Student: What surface of the target does this antibody cover?

Tutor: The target is a eukaryotic UBC core domain-containing protein, and the antibody Fv lies across a patch made mostly of loops, mixing charged, polar and hydrophobic side chains. Every structure we discuss, and every gain, loss or tie, is a computational estimate rather than a measurement.

Student: Here are the starting sequences.

Target: MRHWTGTIIGPPNTVHDGRIYTLKIYCDENYPNKPPQVRFETRVAMNGVSDTGVVDLQRFPLLASWNREDTMEKVLVVLRREMASPANRKLPQPQEGTIY

Binder: VH: EVKLHQSGAELVNPGASVKISCKAPGYTSTLYINEWVKQRPGHGLEWIGEIFIKSGATNYNEKFKDKATFTADTSSNTAYMQLSSLTSDDSAVYYCAKGALVYWGQGTTVTVSS VL: DIELTQSPSSMYASLGERVTITCKASQDIGSPLNWFQQKPGKSPKTLIYHLNKLADGVPSRFSGSGSGQDYSLIISSLEFEDMGIYYCLQFKDTPETFGGGTKLELK

Predicted structure:
Amino acid sequence: MRHWTGTIIGPPNTVHDGRIYTLKIYCDENYPNKPPQVRFETRVAMNGVSDTGVVDLQRFPLLASWNREDTMEKVLVVLRREMASPANRKLPQPQEGTIY
Amino acid sequence: EVKLHQSGAELVNPGASVKISCKAPGYTSTLYINEWVKQRPGHGLEWIGEIFIKSGATNYNEKFKDKATFTADTSSNTAYMQLSSLTSDDSAVYYCAKGALVYWGQGTTVTVSS
Amino acid sequence: DIELTQSPSSMYASLGERVTITCKASQDIGSPLNWFQQKPGKSPKTLIYHLNKLADGVPSRFSGSGSGQDYSLIISSLEFEDMGIYYCLQFKDTPETFGGGTKLELK
Repeated sequence: MRHWTGTIIGPPNTVHDGRIYTLKIYCDENYPNKPPQVRFETRVAMNGVSDTGVVDLQRFPLLASWNREDTMEKVLVVLRREMASPANRKLPQPQEGTIY
Repeated sequence: EVKLHQSGAELVNPGASVKISCKAPGYTSTLYINEWVKQRPGHGLEWIGEIFIKSGATNYNEKFKDKATFTADTSSNTAYMQLSSLTSDDSAVYYCAKGALVYWGQGTTVTVSS
Repeated sequence: DIELTQSPSSMYASLGERVTITCKASQDIGSPLNWFQQKPGKSPKTLIYHLNKLADGVPSRFSGSGSGQDYSLIISSLEFEDMGIYYCLQFKDTPETFGGGTKLELK
């Protein structure tokens, strides 16, 4: 299993603005045929992320229909875009910089 | 529990301006959005708009874009709303709120005299 | 603008009764929907935020639910302190808009 570190900078005009999120991405032998396992290390409140930071890719339409050309970068881009959605952009957040 | 404190009641002349303050406690790492709401006697609630305190970005209800101006001072954890060119229709209670209208101030009554 | 229509506009209910207040939207909302209580001379108090999340210090007898255009605030067992006016708010689109309110009175 291969381990990767991702970084998301919270989008402007959201409660995430300017926050730095570190994520861990785990790729097993089925990657890229199957999606990676994704977990936030930096605490975040957003739809599709569990109380332990686990990302449920099925909650994100563009990631739920995973295909082998999809990348770990697309995962980060989709997650950042969802931070700006109406469901998430104003959602109360944990203290900035805290981790799981 | 978050307690938002607004400035006191205002009695003002038509055509004047008023500036209402909204101060949050020093612990506010999760309260970056300040919002303003108007309530006239016997009327419901109207959203005036919001300011994102970190960036200073604003979104105004079109109805109030020529009436209200939002500013913020992050060093004092205080948001401001200025109401300009006051008329009797501006007589109301004005609320500030934070956290997507989860935490509310006590309200500031503005009375525009004739 | 998204219009929110609350029903009923006023009602009487007895202590211990299950109370349901509805909020119908002119278009789909989702999770950006809040519920507030306002007592005479007081500021609004948030009961439910983001569809179904209970605000701090709010009793568990309050709950929110809904999807699409139809949303409800439920008080499972009415208590005397629950009298007041209840409002819904959508913040999916700008401008954010409130429902017209529901006045709840003791029978």

Tutor: Numbering is sequential along each chain. I label binder residues heavy-chain or light-chain; all others belong to the target. Each trial starts from the parent, the best design so far.

Student: Does heavy-chain I33F leave affinity intact?

Tutor: Predicted affinity actually increases, and this becomes the parent. The CDR-H1 isoleucine lies against target V15 and K90. With phenylalanine the pose shifts, and the ring meets N13, R89 and K90. Its broad face probably suits the long hydrocarbon stems of arginine and lysine.

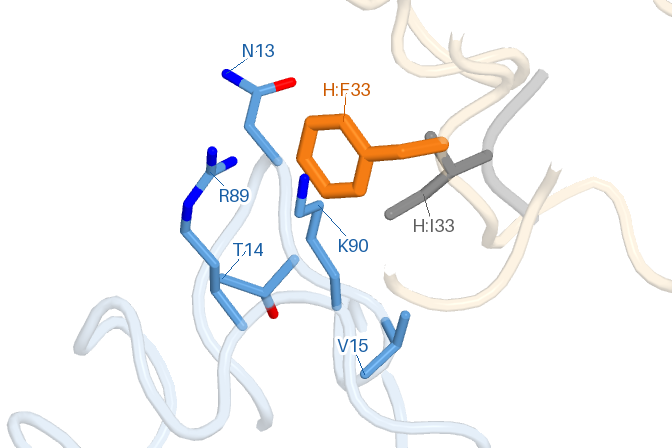
Heavy-chain I33F, with the old side chain gray, the new one orange, and target N13, T14, V15, R89 and K90 blue. Only one of the repeated predictions is pictured each time, with dashes for its possible hydrogen bonds; the discussion ignores those that don't recur across predictions.

Student: Does heavy-chain E50T make the binder stick better?

Tutor: No, modelled binding is far worse. This CDR-H2 glutamate forms salt bridges with target R89 and K90, whereas threonine only grazes K90 and the pose moves. A short, neutral side chain apparently cannot satisfy that positive pair.

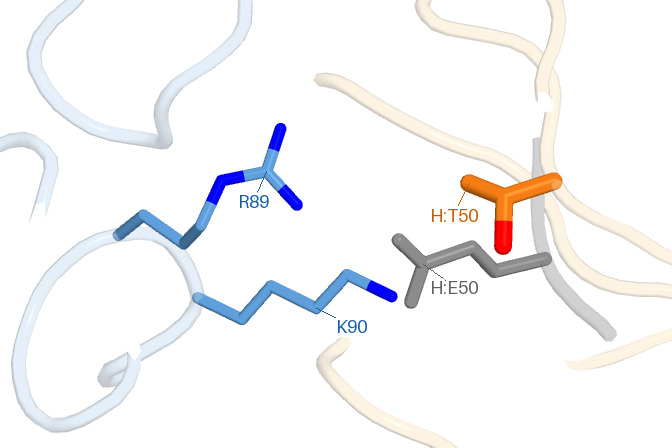
Heavy-chain E50T beside target R89 and K90.

Student: Are heavy-chain L31I, Y32H and E35D together harmful or helpful?

Tutor: Very harmful, by prediction. In heavy-chain CDR-H1, position 31 loses target V15 and D17, although the new histidine settles against V15. Aspartate keeps the salt bridge to K90 but lacks glutamate's packing there, plausibly because it is one carbon shorter. No single mutation can be blamed.

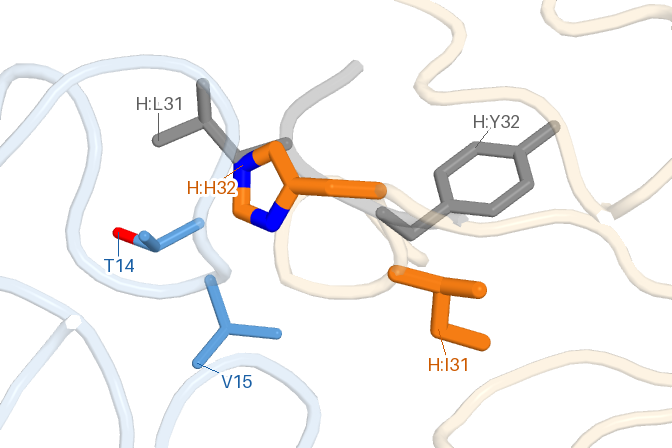
Heavy-chain L31I and Y32H near target T14 and V15, with the old binder laid onto the new pose.

Student: My colleague thinks heavy-chain F33M binds more poorly than the parent. Is that true?

Tutor: Yes, it is expected to bind far more poorly. Methionine touches target V15 and K90 but gives up N13 and R89. A flexible hydrophobic chain seems a poor substitute for a flat ring.

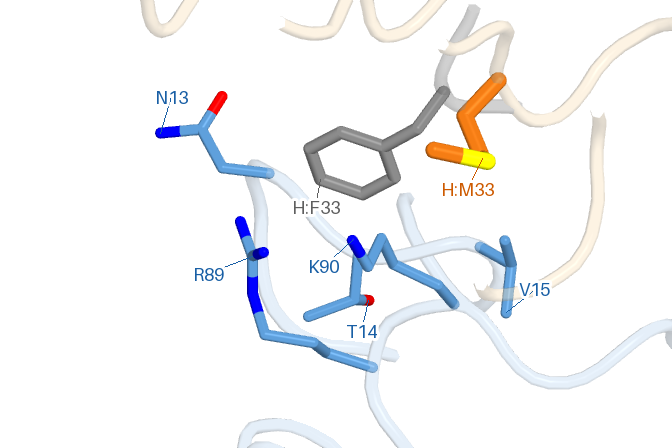
Heavy-chain F33M among target N13, T14, V15, R89 and K90.

Student: Is affinity preserved with heavy-chain F33L, S55T and V102E?

Tutor: No, computed affinity drops sharply. The pose shifts, and leucine keeps only target K90 of the ring's partners. Threonine lacks serine's hydrogen bond to N13, and the CDR-H3 glutamate gives up valine's hydrophobic contact with P92. Any of these could contribute.

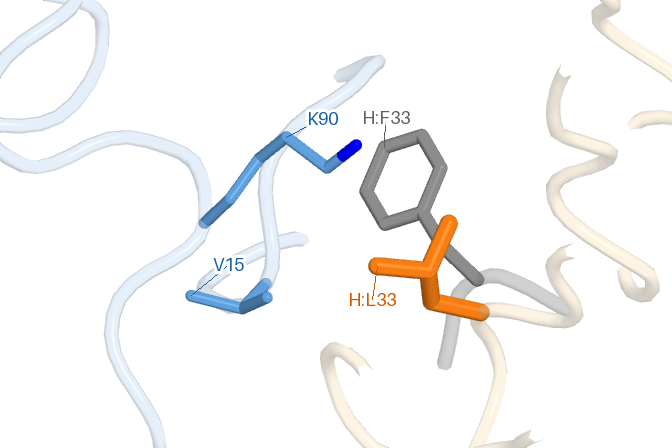
Heavy-chain F33L near target V15 and K90, with the old binder laid onto the new pose.

Student: Do heavy-chain F33P, F52Y and N59E improve binding?

Tutor: No, predicted binding is much worse. Proline retains only target K90. Tyrosine adds a hydrogen bond to the N13 backbone but loses packing with T14 and D17, while heavy-chain position 59 just brushes R89 either way. Losing heavy-chain F33 is a likely cause, though not isolated here.

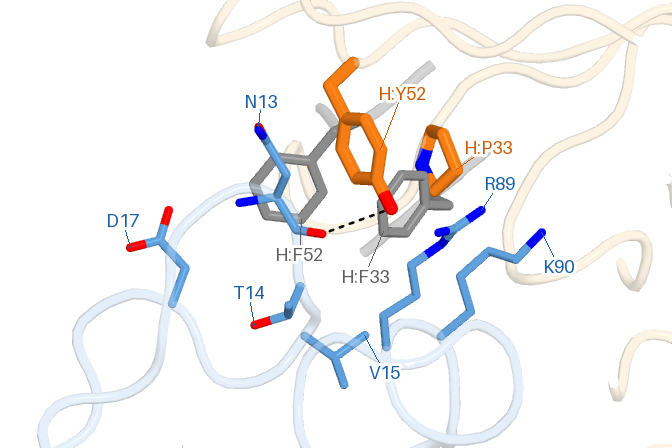
Heavy-chain F52Y and F33P with target N13, T14, D17, R89 and K90.

Student: Does heavy-chain A57L with light-chain G30F and K92R harm or help the complex?

Tutor: It helps in the prediction, and all three enter the parent. Leucine in CDR-H2 rests against target N13, which alanine hardly reaches. Phenylalanine in CDR-L1 meets R59, where glycine has no steady contact, and the CDR-L3 arginine only skims P86 and A87. Larger side chains may be filling unused space, but the credit belongs to the set.

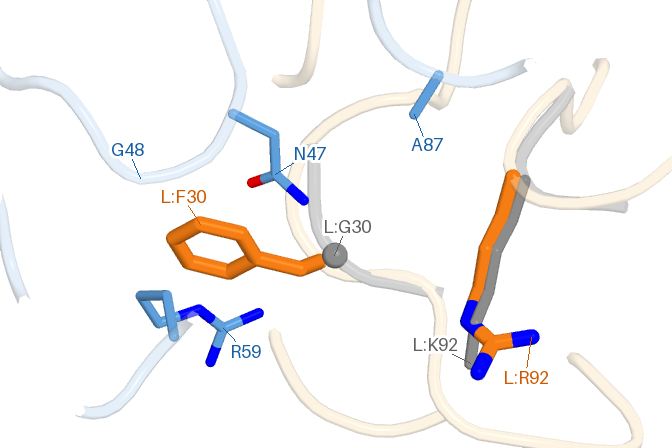
Light-chain G30F and K92R near target N47, R59 and A87, with the old binder laid onto the new pose.

Student: Does the light-chain F91D, D93K and T94Y variant bind more poorly, as my colleague suspects?

Tutor: No, modelled binding is comparable, so the parent stays. In CDR-L3, aspartate keeps the backbone hydrogen bond to target A87 and trades contact with L91 for P86. Tyrosine also leans on P86, while lysine remains peripheral. A bond between backbones needs no particular side chain, which may explain the tolerance.

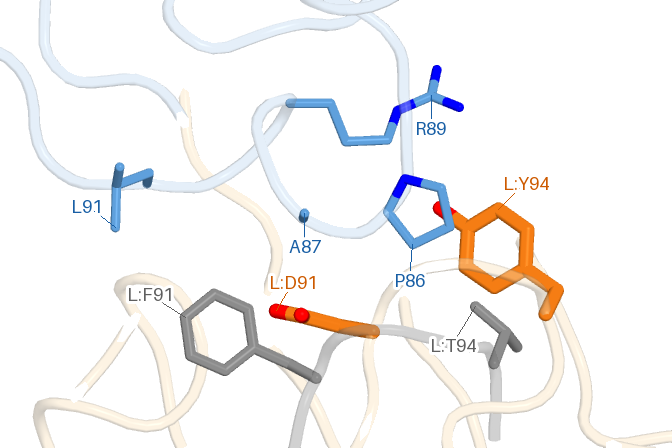
Light-chain F91D and T94Y beside target P86, A87, R89 and L91.

Student: Does heavy-chain G99D with light-chain R92E and T94F leave affinity intact?

Tutor: No, predicted affinity falls steeply. Aspartate now sits against target P92 and phenylalanine against P86, where their predecessors make only glancing contact, and glutamate stays marginal like the arginine. The contacts do not explain the loss.

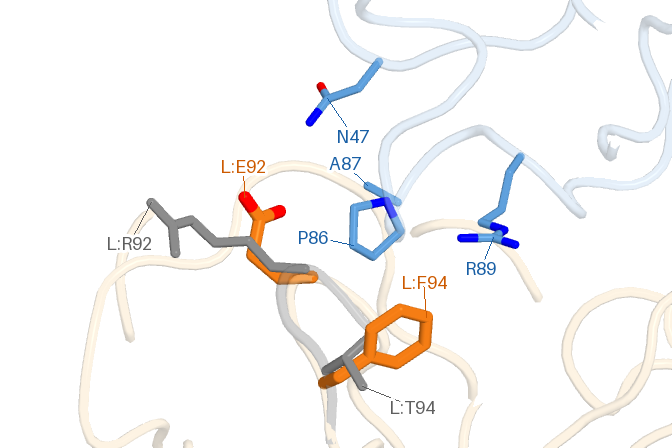
Light-chain T94F and R92E with target N47, P86, A87 and R89.

Student: Does light-chain T94Y alone make the binder stick better?

Tutor: No, computed binding stays roughly where it is, and the mutation is not kept. Unlike threonine, tyrosine fits against target P86 and hydrogen-bonds to R89, but heavy-chain E50 loses its salt bridge to R89. The gain and loss may cancel.

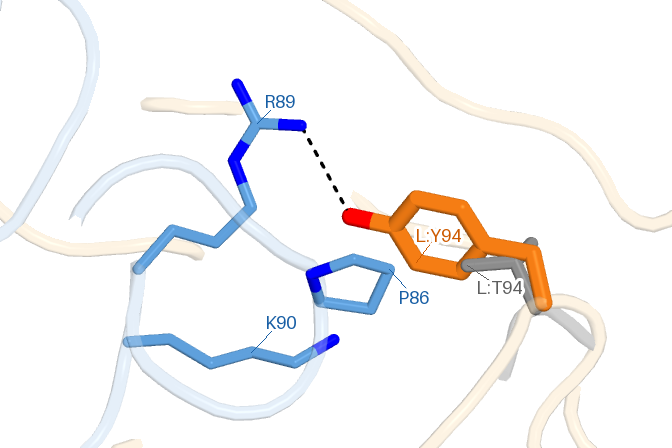
Light-chain T94Y near target P86, R89 and K90.

Student: Is heavy-chain L31M with light-chain F30L and F91K harmful or helpful?

Tutor: It is predicted to be very harmful. Methionine preserves contact with target D17, and the new leucine touches P61 instead of R59. Lysine keeps the backbone bond to A87 but loses packing with A87 and L91, and light-chain K53 loses its salt bridge to D51. Aspartate is tolerated at light-chain position 91, so positive charge near this basic loop may be unwelcome, though the mutations are confounded.

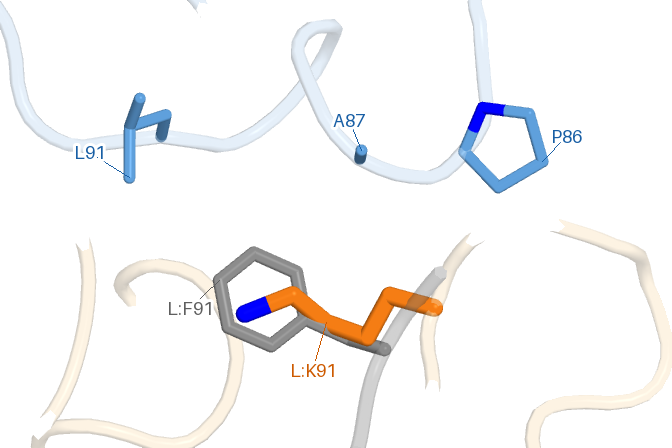
Light-chain F91K beside target P86, A87 and L91.

Student: My colleague expects weaker binding from heavy-chain S55T with light-chain L51T and F91D. Is that so?

Tutor: No, expected binding is similar, and the parent is unchanged. The heavy-chain threonine retains serine's hydrogen bond to target N13, and light-chain position 51 has no steady contact before or after. Aspartate again keeps the A87 backbone bond while lying against P86 and A87.

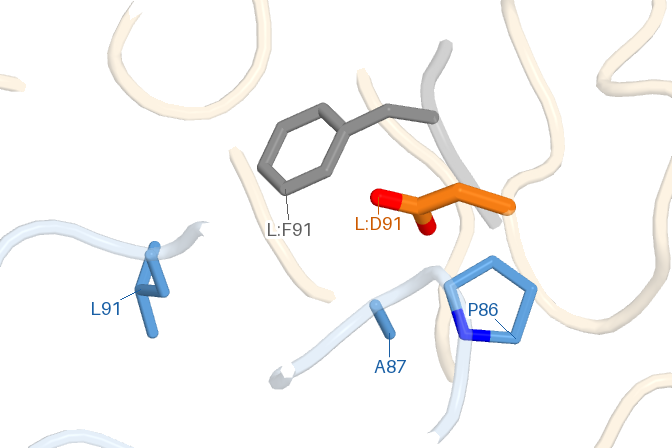
Light-chain F91D beside target P86, A87 and L91.

Student: Is affinity intact after heavy-chain L31M with light-chain P32V and H50K?

Tutor: Predicted affinity actually rises, and all three are carried forward. Methionine holds on to target D17, valine adds N47 to proline's contact with A87, and the CDR-L2 lysine touches L91 more loosely than histidine. Nearby, light-chain F30 and R92 both gain P61, and that arginine forms a salt bridge with E82. The benefit may therefore come partly through better-seated neighbours.

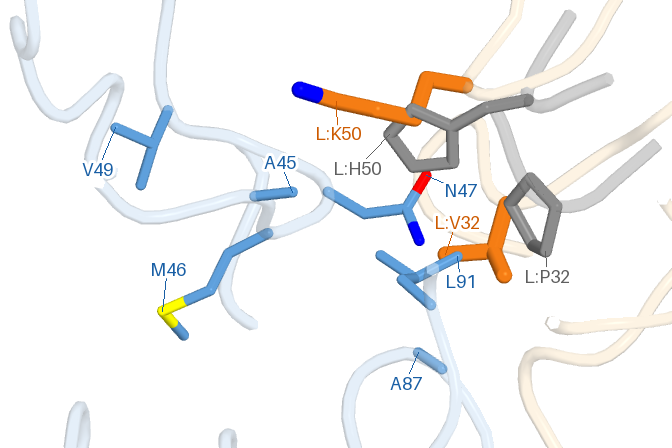
Light-chain H50K and P32V with target A45, M46, N47, V49, A87 and L91.

Student: Does heavy-chain F33L alone tighten binding?

Tutor: No, modelled binding is far weaker. Leucine keeps target K90 but loses N13 and R89. Methionine and proline miss the same two residues, suggesting that the ring's value lies in spanning both target loops.

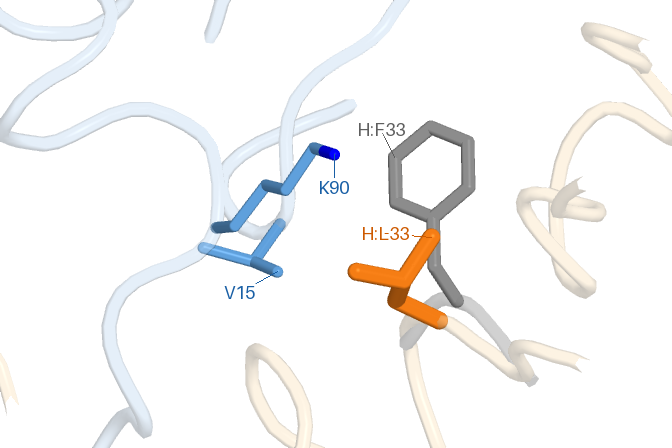
Heavy-chain F33L near target V15 and K90, with the old binder laid onto the new pose.

Student: Is light-chain F30G harmful or helpful?

Tutor: Harmful, by prediction, so phenylalanine stays. Glycine makes a backbone hydrogen bond to target R59 but gives up the ring's packing against R59 and P61. Light-chain R92 also loses P61 and its salt bridge to E82, so the ring probably supports its neighbour too.

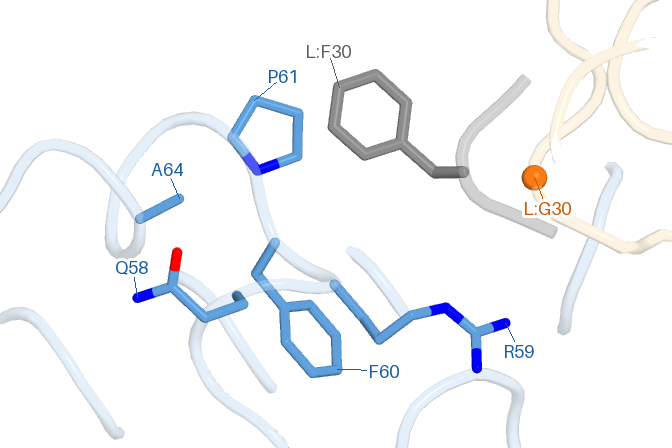
Light-chain F30G near target Q58, R59, F60, P61 and A64.

Student: Which design is best overall?

Tutor: The one carrying heavy-chain L31M, I33F and A57L with light-chain G30F, P32V, H50K and K92R. It is predicted to bind far better than the start, with a confidently modelled interface.

Its sequence is: VH: EVKLHQSGAELVNPGASVKISCKAPGYTSTMYFNEWVKQRPGHGLEWIGEIFIKSGLTNYNEKFKDKATFTADTSSNTAYMQLSSLTSDDSAVYYCAKGALVYWGQGTTVTVSS VL: DIELTQSPSSMYASLGERVTITCKASQDIFSVLNWFQQKPGKSPKTLIYKLNKLADGVPSRFSGSGSGQDYSLIISSLEFEDMGIYYCLQFRDTPETFGGGTKLELK

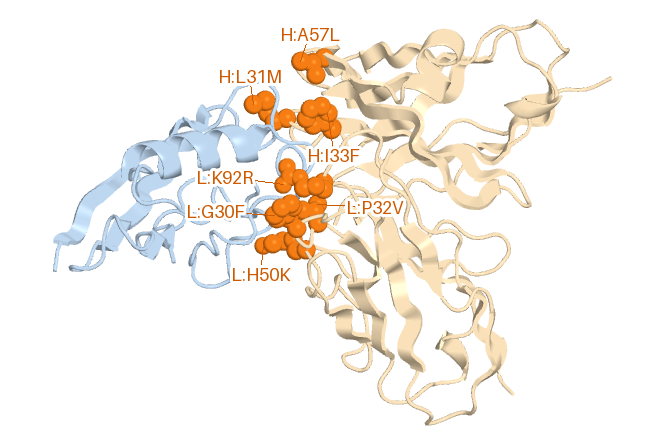
The final complex, with the target pale blue, the binder pale orange, and side chains that differ from the start as orange spheres.

Student: What does this target want from a binder?

Tutor: The predictions favor acids around target K90, supplied by heavy-chain E35 and E50 and light-chain E96, plus an aromatic ring at heavy-chain position 33 spanning N13, R89 and K90. Heavy-chain F52 and L57 add hydrophobic packing at N13, and a small hydroxyl side chain at heavy-chain position 55 hydrogen-bonds to it.

They also favor light-chain F30 against target R59 and P61. Light-chain V32 against N47 and A87, and light-chain R92 paired with E82, are supported only as parts of combined mutations. Light-chain position 91 bonds through its backbone and accepts phenylalanine or aspartate, while light-chain position 94 accepts threonine or tyrosine.

They disfavor replacing heavy-chain F33 with a non-aromatic residue, swapping heavy-chain E50 for a short neutral one, or removing the light-chain F30 ring. Extra contact with target P86 brings no predicted gain in these trials, so weigh each new contact against what it displaces.